Nanobody mutations against a Bradyrhizobium sigma factor

The target was a sigma-70 family RNA polymerase sigma factor, or possibly one domain of it, from an unclassified Bradyrhizobium.

Target sequence: MSLNPNDDRKKFATVVAPYLADAHAFARWLTHNRADAEDVVQEACIRAFRALPRFSGPNARAWLLTIVRNTAFTLLRKKRPRLWSALTN

Starting nanobody sequence: QVQLQESGGGLVQAGGSLRLSCAKSGRDSIIFAMGWFRQAPGKEREFVAAIYVDDGSTNYADSVKGRFTILRDKGMNTAYLQMNSLEPEDTAVYYCAASFVRSPEESLYVFWGQGTQVTVSS

The predicted pose of the binder on its target:
Amino acid sequence: MSLNPNDDRKKFATVVAPYLADAHAFARWLTHNRADAEDVVQEACIRAFRALPRFSGPNARAWLLTIVRNTAFTLLRKKRPRLWSALTN
Amino acid sequence: QVQLQESGGGLVQAGGSLRLSCAKSGRDSIIFAMGWFRQAPGKEREFVAAIYVDDGSTNYADSVKGRFTILRDKGMNTAYLQMNSLEPEDTAVYYCAASFVRSPEESLYVFWGQGTQVTVSS
Repeated sequence: MSLNPNDDRKKFATVVAPYLADAHAFARWLTHNRADAEDVVQEACIRAFRALPRFSGPNARAWLLTIVRNTAFTLLRKKRPRLWSALTN
Repeated sequence: QVQLQESGGGLVQAGGSLRLSCAKSGRDSIIFAMGWFRQAPGKEREFVAAIYVDDGSTNYADSVKGRFTILRDKGMNTAYLQMNSLEPEDTAVYYCAASFVRSPEESLYVFWGQGTQVTVSS
């Protein structure tokens, strides 16, 4: 747990923010739906912020995109069961 | 880096109006929300208002609903807080902040301005 919220915000801005365009593109590719992709990125950002104190590097892009993928799968399983079934078969 | 600069603070009589501006500059970044927080002396910083970039929808703290309006320009580089019917209890340092997510939750706002003082005299 971080004892200083300003350090967490600065780390997020440095580690995560540069790859948010990639996160949006990847979420769009996974969900085939602009609104779903935005929901995925919103939740992925929250998850990334909470996980960031444990991130040790070196590949921030891959780390973030893994969170995006997992978030997208959770959303699709709940909101798009027909699409989720097709992706997992 | 995204940088935020507030302006428009000052001294105003109770019942008066004031308009704060927040200019966003720096590196292109995907910002989903711009918002305002305030901190009165001896109190915790509290959410005031937010506007969301995708659809222009807004969120307000109950204490300011009907009196304050958050607006943005078409270029998404400036947010405004129009404050009407000001009361002495609105006296605070007002901070502009930006987030990548839709939320009034302070911890999710990543970029912050330095703050501008608003003082409402009785």

The starting design, a 122-residue nanobody, sat against the target's helices mainly through its CDR3 loop. In that loop, Phe100, Val101, Leu108, Val110 and Phe111 covered a largely nonpolar surface, while backbone hydrogen bonds reached the target's Arg9 and Gln42. From CDR1, Ile30 lay against the target's Leu20, Ala21 and His24, and Phe32 against its Glu38 and Gln42. Two framework residues, Arg45 and Trp112, were close to the target's Arg9. Residues are numbered sequentially along each chain, not by an antibody scheme.

All structures were predicted, and each mutation's effect was judged from a computed score for the interface, not measured. Every mutant was made from, and compared with, the best design so far, called the baseline.

1. The nanobody's Val110, which rested on the target's Arg9, Phe12 and Ala13, was changed to Gly. The mutant was inferior by the score and was dropped. It had no reliable predicted placement on the target. Glycine removes the side chain and loosens the backbone, so the loop probably lost both nonpolar contact and some of its shape.

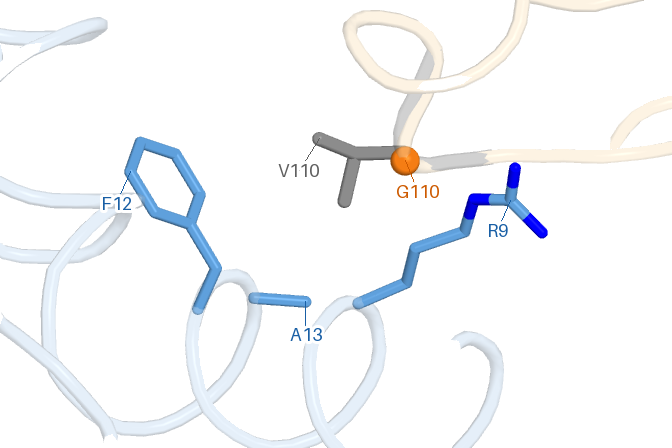
Val110 to Gly, overlaid on the baseline pose near target Arg9, Phe12 and Ala13, with the old side chain gray, the new residue orange and the target's residues blue. Only one of the repeated predictions is pictured each time, with dashes for its possible hydrogen bonds; a bond that most other predictions lack is treated as absent in the text.

2. This mutant combined Phe32 to Glu with Phe100 to Asn. Phe32 had touched the target's Glu38 and Gln42, while Phe100 had covered its Phe12, Ala17 and Leu20 and made a backbone hydrogen bond to Gln42. The pair was predicted to diminish binding, and the complex became uncertain. A new acid might be repelled by Glu38, and a small amide is a poor match for a hydrophobic patch, but the two effects could not be separated.

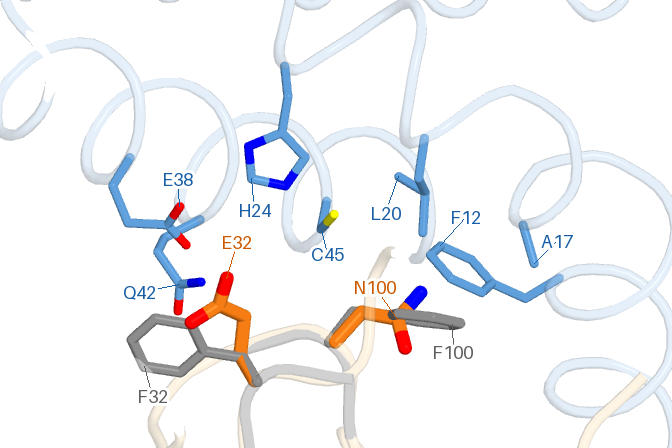
Phe32 to Glu and Phe100 to Asn, overlaid on the baseline pose near target Phe12, Leu20, Glu38 and Gln42.

3. Val101 to Gln was paired with Glu106 to Asp. The valine had nestled against the target's Gln42, Cys45 and Ile46, and the glutamate had formed a backbone hydrogen bond with its Arg9. By the score the result was inferior, with no dependable pose. Putting a longer, polar side chain beside Cys45 and Ile46 was a plausible cause, although shortening the acid could also have mattered.

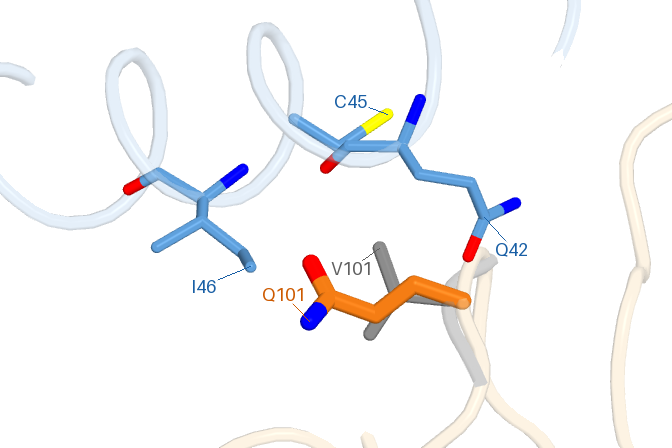
Val101 to Gln, overlaid on the baseline pose beside target Gln42, Cys45 and Ile46.

4. Leu108, in contact with the target's Phe49, was mutated to Phe. Predicted binding stayed about the same, so the leucine was retained. The ring reached the target's Ile46 as well as Phe49, and the nanobody's Glu106 gained a salt bridge with target Arg9. The site apparently accepted either hydrophobic side chain, and the added contacts brought no clear benefit.

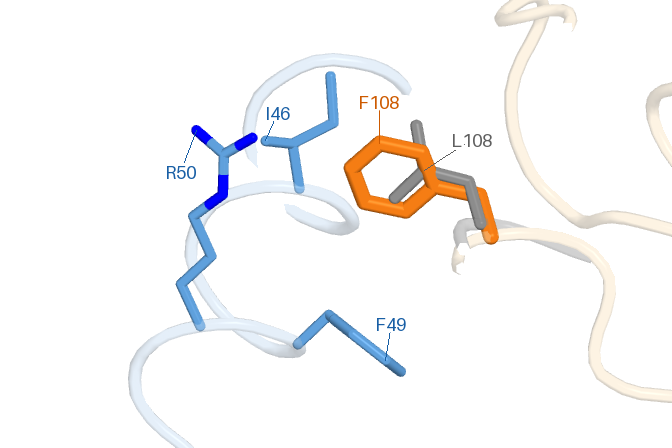
Leu108 to Phe, with target Ile46, Phe49 and Arg50.

5. Phe100 to Gln and Val110 to Pro together altered two residues that met the target's Phe12, the first also touching Ala17 and Leu20 and the second Arg9 and Ala13. This mutant was inferior by the score and could not be placed with confidence. Glutamine gives up the nonpolar ring, while proline restricts the backbone and removes its amide hydrogen. Either could have disturbed the fit.

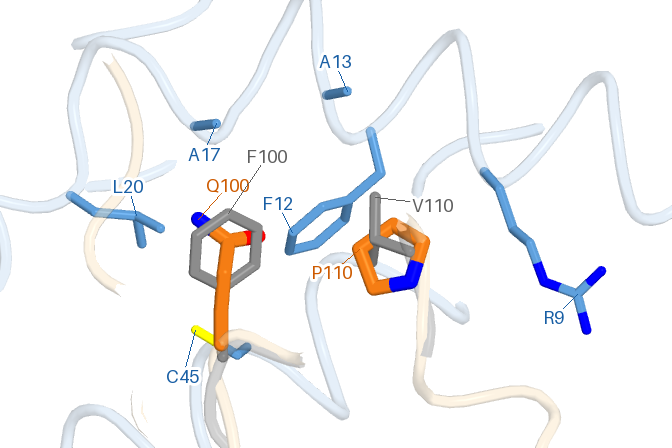
Phe100 to Gln and Val110 to Pro, overlaid on the baseline pose near target Arg9, Phe12, Ala13 and Leu20.

6. Tyr109, which had a backbone hydrogen bond to the target's Arg9, was replaced by Glu. The mutation was predicted to diminish binding and left the pose unresolved. That hydrogen bond does not explain the loss, since glutamate has the same backbone. The tyrosine ring may have helped support the loop, and merely placing an acid near an arginine did not appear to compensate.

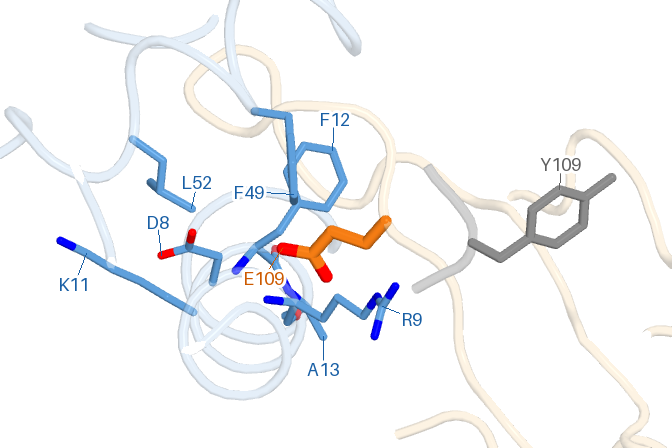
Tyr109 to Glu, overlaid on the baseline pose near target residues including Asp8, Arg9, Phe12 and Phe49.

7. Phe32 to Leu came with Phe100 to Gly, removing one ring from the target's Glu38 and Gln42 and another from its Phe12, Ala17 and Leu20. The score found this combination inferior, and the starting design remained the baseline. No trustworthy complex emerged. Glycine would leave the hydrophobic patch uncovered, but the leucine's share of the loss was unknown.

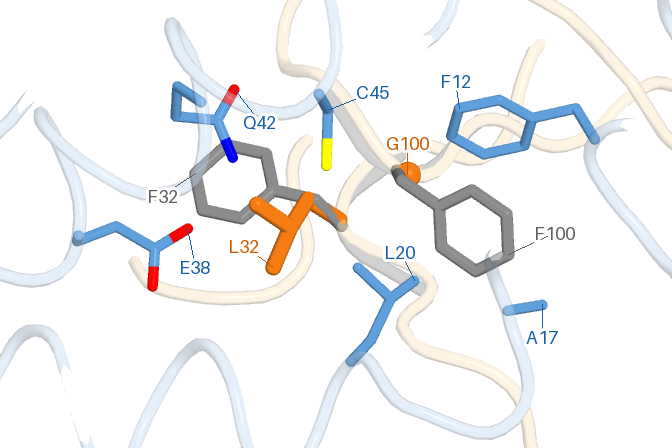
Phe32 to Leu and Phe100 to Gly, overlaid on the baseline pose near target Phe12, Leu20, Glu38 and Gln42.

8. In CDR1, Ile30 to Tyr changed the side chain lying on the target's Leu20, Ala21 and His24. It was predicted to boost binding, and the mutant became the baseline. Tyrosine touched the same three residues, so any advantage probably lay in how it fitted them. A side chain with more reach may have covered this stretch of helix more fully.

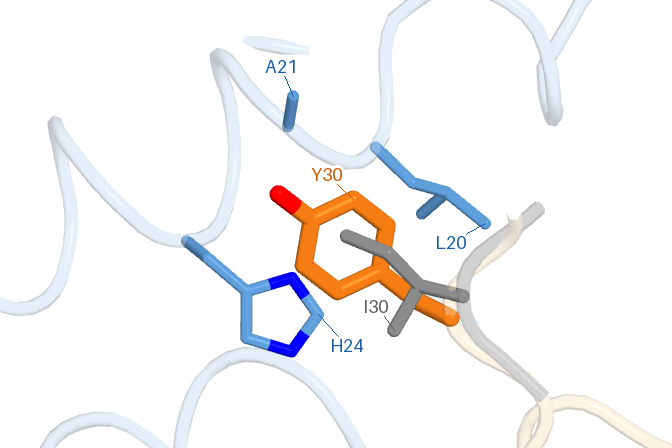
Ile30 to Tyr, with target Leu20, Ala21 and His24.

9. Val101, seated on the target's Gln42, Cys45 and Ile46, was changed to Tyr. The mutant was far inferior by the score and was discarded. It had no convincing pose. The likeliest reading was that valine occupied a tight space, where a large ring would push the loop away from the helix.

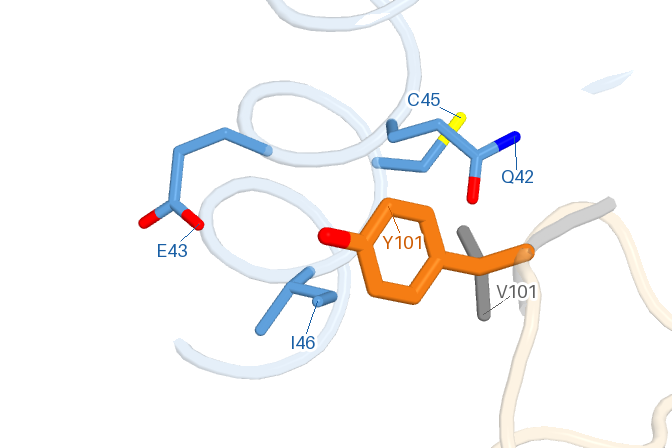
Val101 to Tyr, overlaid on the baseline pose beside target Gln42, Glu43, Cys45 and Ile46.

10. Ser107, which only grazed the target's Arg9 and Phe49, was mutated to Leu. The score hardly distinguished the mutant from the baseline, and serine stayed. Leucine made contact with the target's Pro5, and the nanobody's Glu106 recovered a backbone hydrogen bond to target Arg9. The position seemed to lie at the rim of the interface, where extra bulk mattered little.

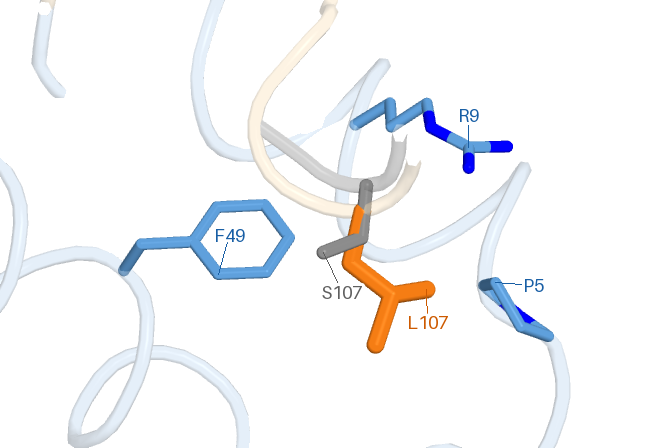
Ser107 to Leu, with target Pro5, Arg9 and Phe49.

11. Pro104 to Ile altered a CDR3 residue that had no consistent contact with the target. The mutant was superior by the score and took over as the baseline, carrying Tyr30 and Ile104. Isoleucine made no lasting contact either, so the contacts did not explain the gain. Removing proline's backbone constraint may have let the loop settle differently.

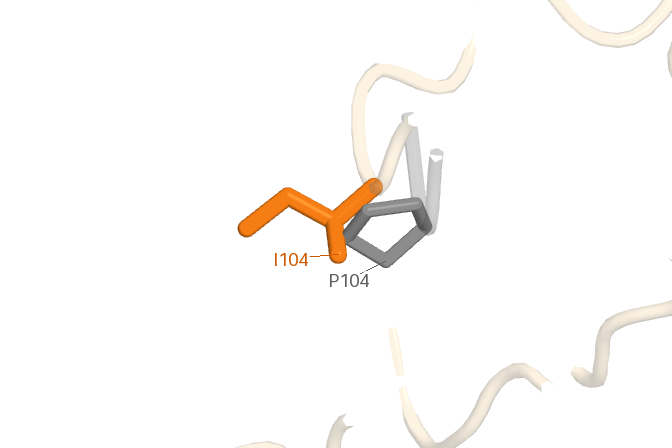
Pro104 to Ile, with no target residue near enough to be drawn.

12. Phe32 to Arg was combined with Val110 to Ile. In this baseline, Phe32 lay on the target's Glu38 and Gln42, and Val110 touched only its Arg9. Together the mutations were predicted to boost binding, and both were carried forward. Arg32 formed a salt bridge with target Glu38 and a hydrogen bond with His24, while Ile110 contacted target Arg9, Phe12 and Phe49. The nanobody's Phe100 lost its backbone hydrogen bond to target Gln42. Charge pairing and fuller hydrophobic packing were both plausible benefits, but neither could be credited alone.

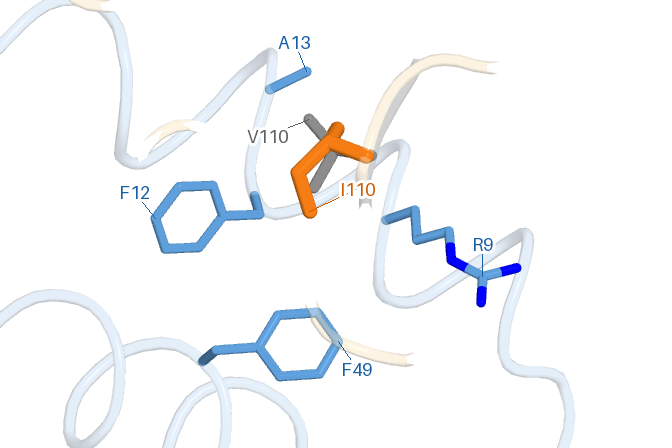
Val110 to Ile, with target Arg9, Phe12, Ala13 and Phe49.

13. Tyr30 to Ile restored the starting residue where tyrosine had covered the target's Leu20, Ala21 and His24. The reversion was inferior by the score, so tyrosine remained. Isoleucine now touched target Ala17 and Leu20 and missed Ala21 and His24. This agreed with mutant 8 and suggested that the shorter, branched side chain spanned the patch less well.

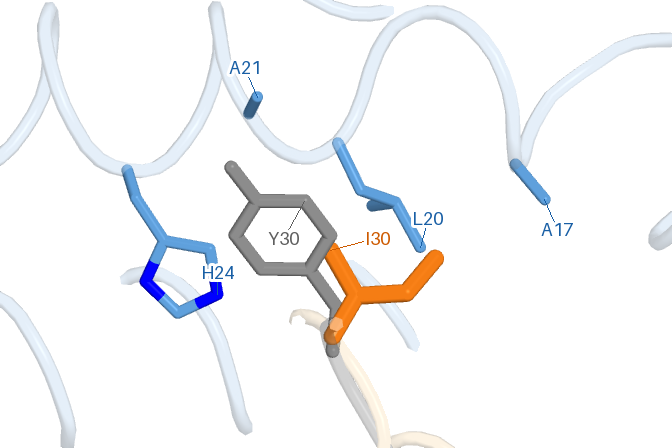
Tyr30 to Ile, with target Ala17, Leu20, Ala21 and His24.

14. Ile110, lodged against the target's Arg9, Phe12 and Phe49, was changed to its isomer Leu. This was predicted to diminish binding sharply, and the baseline stood. Leucine kept the contacts with Arg9 and Phe12 but lost Phe49. With size and hydrophobicity nearly unchanged, shape was the likely cause. Isoleucine, like the original valine, branches at the carbon next to the backbone, whereas leucine branches one carbon farther out.

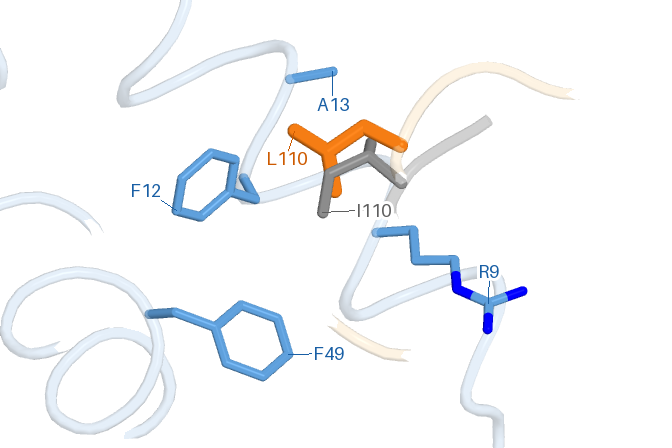
Ile110 to Leu, with target Arg9, Phe12, Ala13 and Phe49.

15. Phe100 to Ile put an aliphatic side chain in place of the ring on the target's Phe12, Ala17 and Leu20. By the score the mutant was far inferior, and it was set aside. Isoleucine still met Phe12 and Leu20 but exchanged Ala17 for the target's Cys45. Hydrophobicity alone seemed insufficient, and the patch probably needed a broad, flat ring. That reading also fitted the double mutants with Asn, Gln or Gly here.

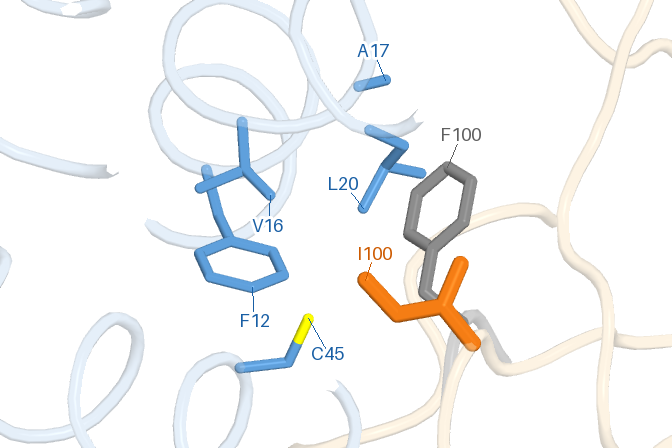
Phe100 to Ile, with target Phe12, Val16, Ala17, Leu20 and Cys45.

16. Tyr30, lying across the target's Leu20, Ala21 and His24, was mutated to Met. The change was predicted to boost binding and gave a new baseline. Methionine kept all three contacts, and the gain came even though the nanobody's Asp54 now sat near the like-charged target Glu38. An aromatic ring was evidently unnecessary. Methionine and tyrosine both reach farther than isoleucine, and methionine's flexibility may have allowed the closer fit.

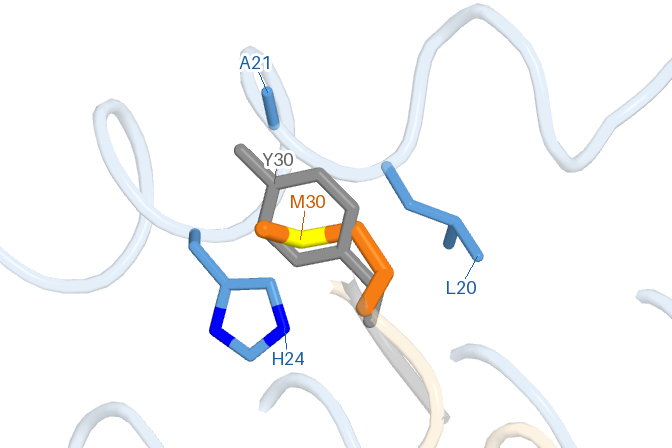
Tyr30 to Met, with target Leu20, Ala21 and His24.

17. Val101 to Tyr was tried on this baseline, in which the valine still rested on the target's Gln42, Cys45 and Ile46. A steep drop in binding was predicted, and valine was kept. As in mutant 9, the nanobody had no reliable placement. The intervening mutations had apparently made no more room for a ring.

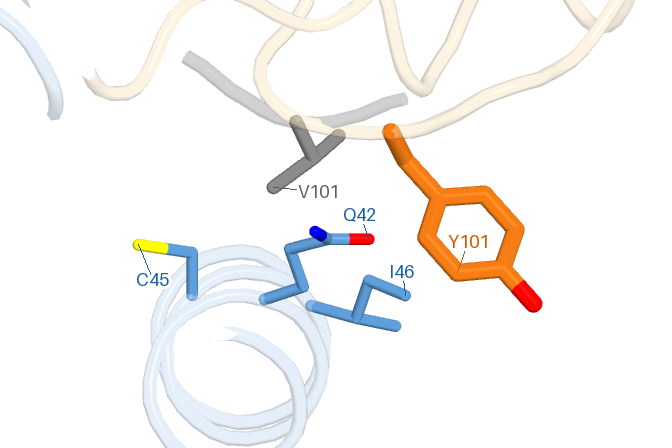
Val101 to Tyr, with target Gln42, Cys45 and Ile46.

18. Ser107 to Gln lengthened the side chain that had brushed the target's Arg9 and Phe49. The mutant was about level with the baseline by the score and was not adopted. Glutamine lay against Phe49, and the nanobody's Glu106 gained a backbone hydrogen bond to target Arg9, while its Leu108 lost touch with target Ile46. As with leucine here, contacts shifted without a clear net effect, suggesting a tolerant position.

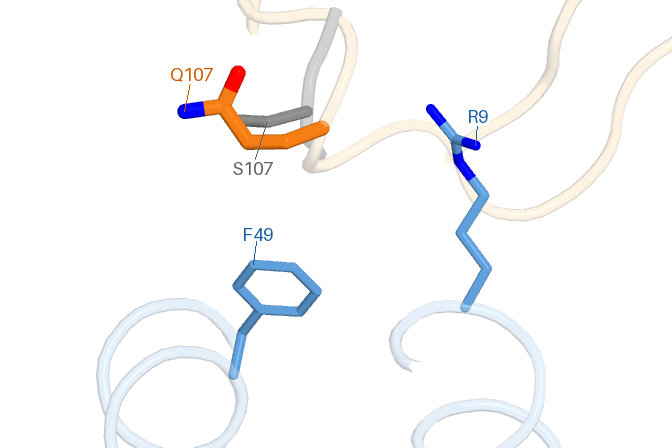
Ser107 to Gln, with target Arg9 and Phe49.

19. Arg32, with its salt bridge to the target's Glu38 and hydrogen bond to His24, was replaced by Leu. The mutant proved far inferior by the score, so arginine stayed. Leucine made neither interaction and only skimmed target Gln42. Elsewhere, the nanobody's Met30 lost contact with target Ala21, and its Leu108 with target Phe49. Arginine's polar bonds probably helped hold the wider interface in place, although this mutant compared it only with leucine, not with the original phenylalanine.

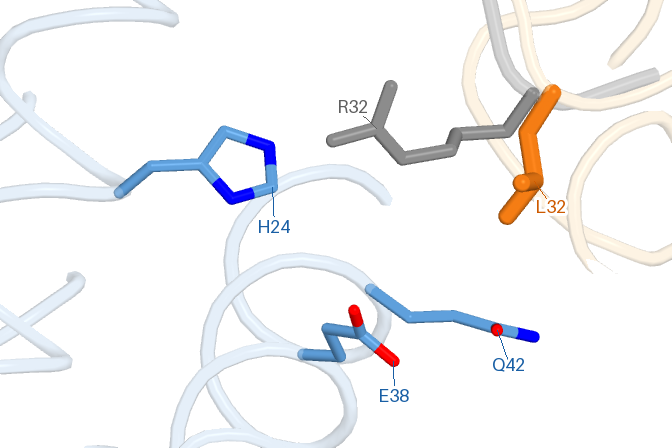
Arg32 to Leu, with target His24, Glu38 and Gln42.

The best design overall was mutant 16, which differed from the start by Ile30 to Met, Phe32 to Arg, Pro104 to Ile and Val110 to Ile. It was far superior to the starting design by the score, and its interface was predicted with confidence.

Final nanobody sequence: QVQLQESGGGLVQAGGSLRLSCAKSGRDSMIRAMGWFRQAPGKEREFVAAIYVDDGSTNYADSVKGRFTILRDKGMNTAYLQMNSLEPEDTAVYYCAASFVRSIEESLYIFWGQGTQVTVSS

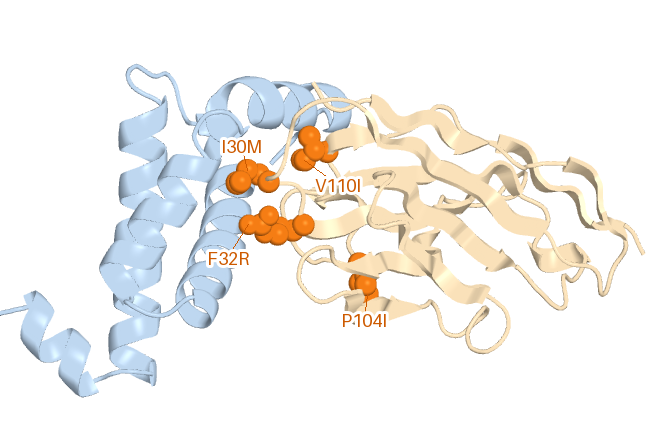
The whole final complex, with the target pale blue, the nanobody pale orange and the side chains that differ from the start as orange spheres.

Against this target, the predictions favored closely fitted hydrophobic side chains in CDR3. The nanobody's position 100 called for an aromatic ring over target Phe12, Ala17 and Leu20, and position 101 for a compact valine against target Gln42, Cys45 and Ile46. Position 110 suited a side chain branched next to the backbone, with isoleucine reaching target Arg9, Phe12 and Phe49. Backbone hydrogen bonds from the nanobody's Arg102 to target Gln42, and from its Tyr109 to target Arg9, accompanied this packing.

In CDR1, the predictions favored a long, flexible, nonpolar side chain at position 30, across target Leu20, Ala21 and His24, and an arginine at position 32 to engage target Glu38 and His24. Position 104 did better with isoleucine than proline, without contacting the target. Positions 107 and 108 tolerated the mutations tried but gained nothing from them.

The predictions argued against a bulky ring at 101, isoleucine at 100, glycine or leucine at 110, glutamate at 109 and leucine in place of Arg32. Polar residues at 100 or 101 also fared poorly, though only double mutants tested them. Across the central patch, matching the target's shape appeared to count for more than hydrophobicity alone.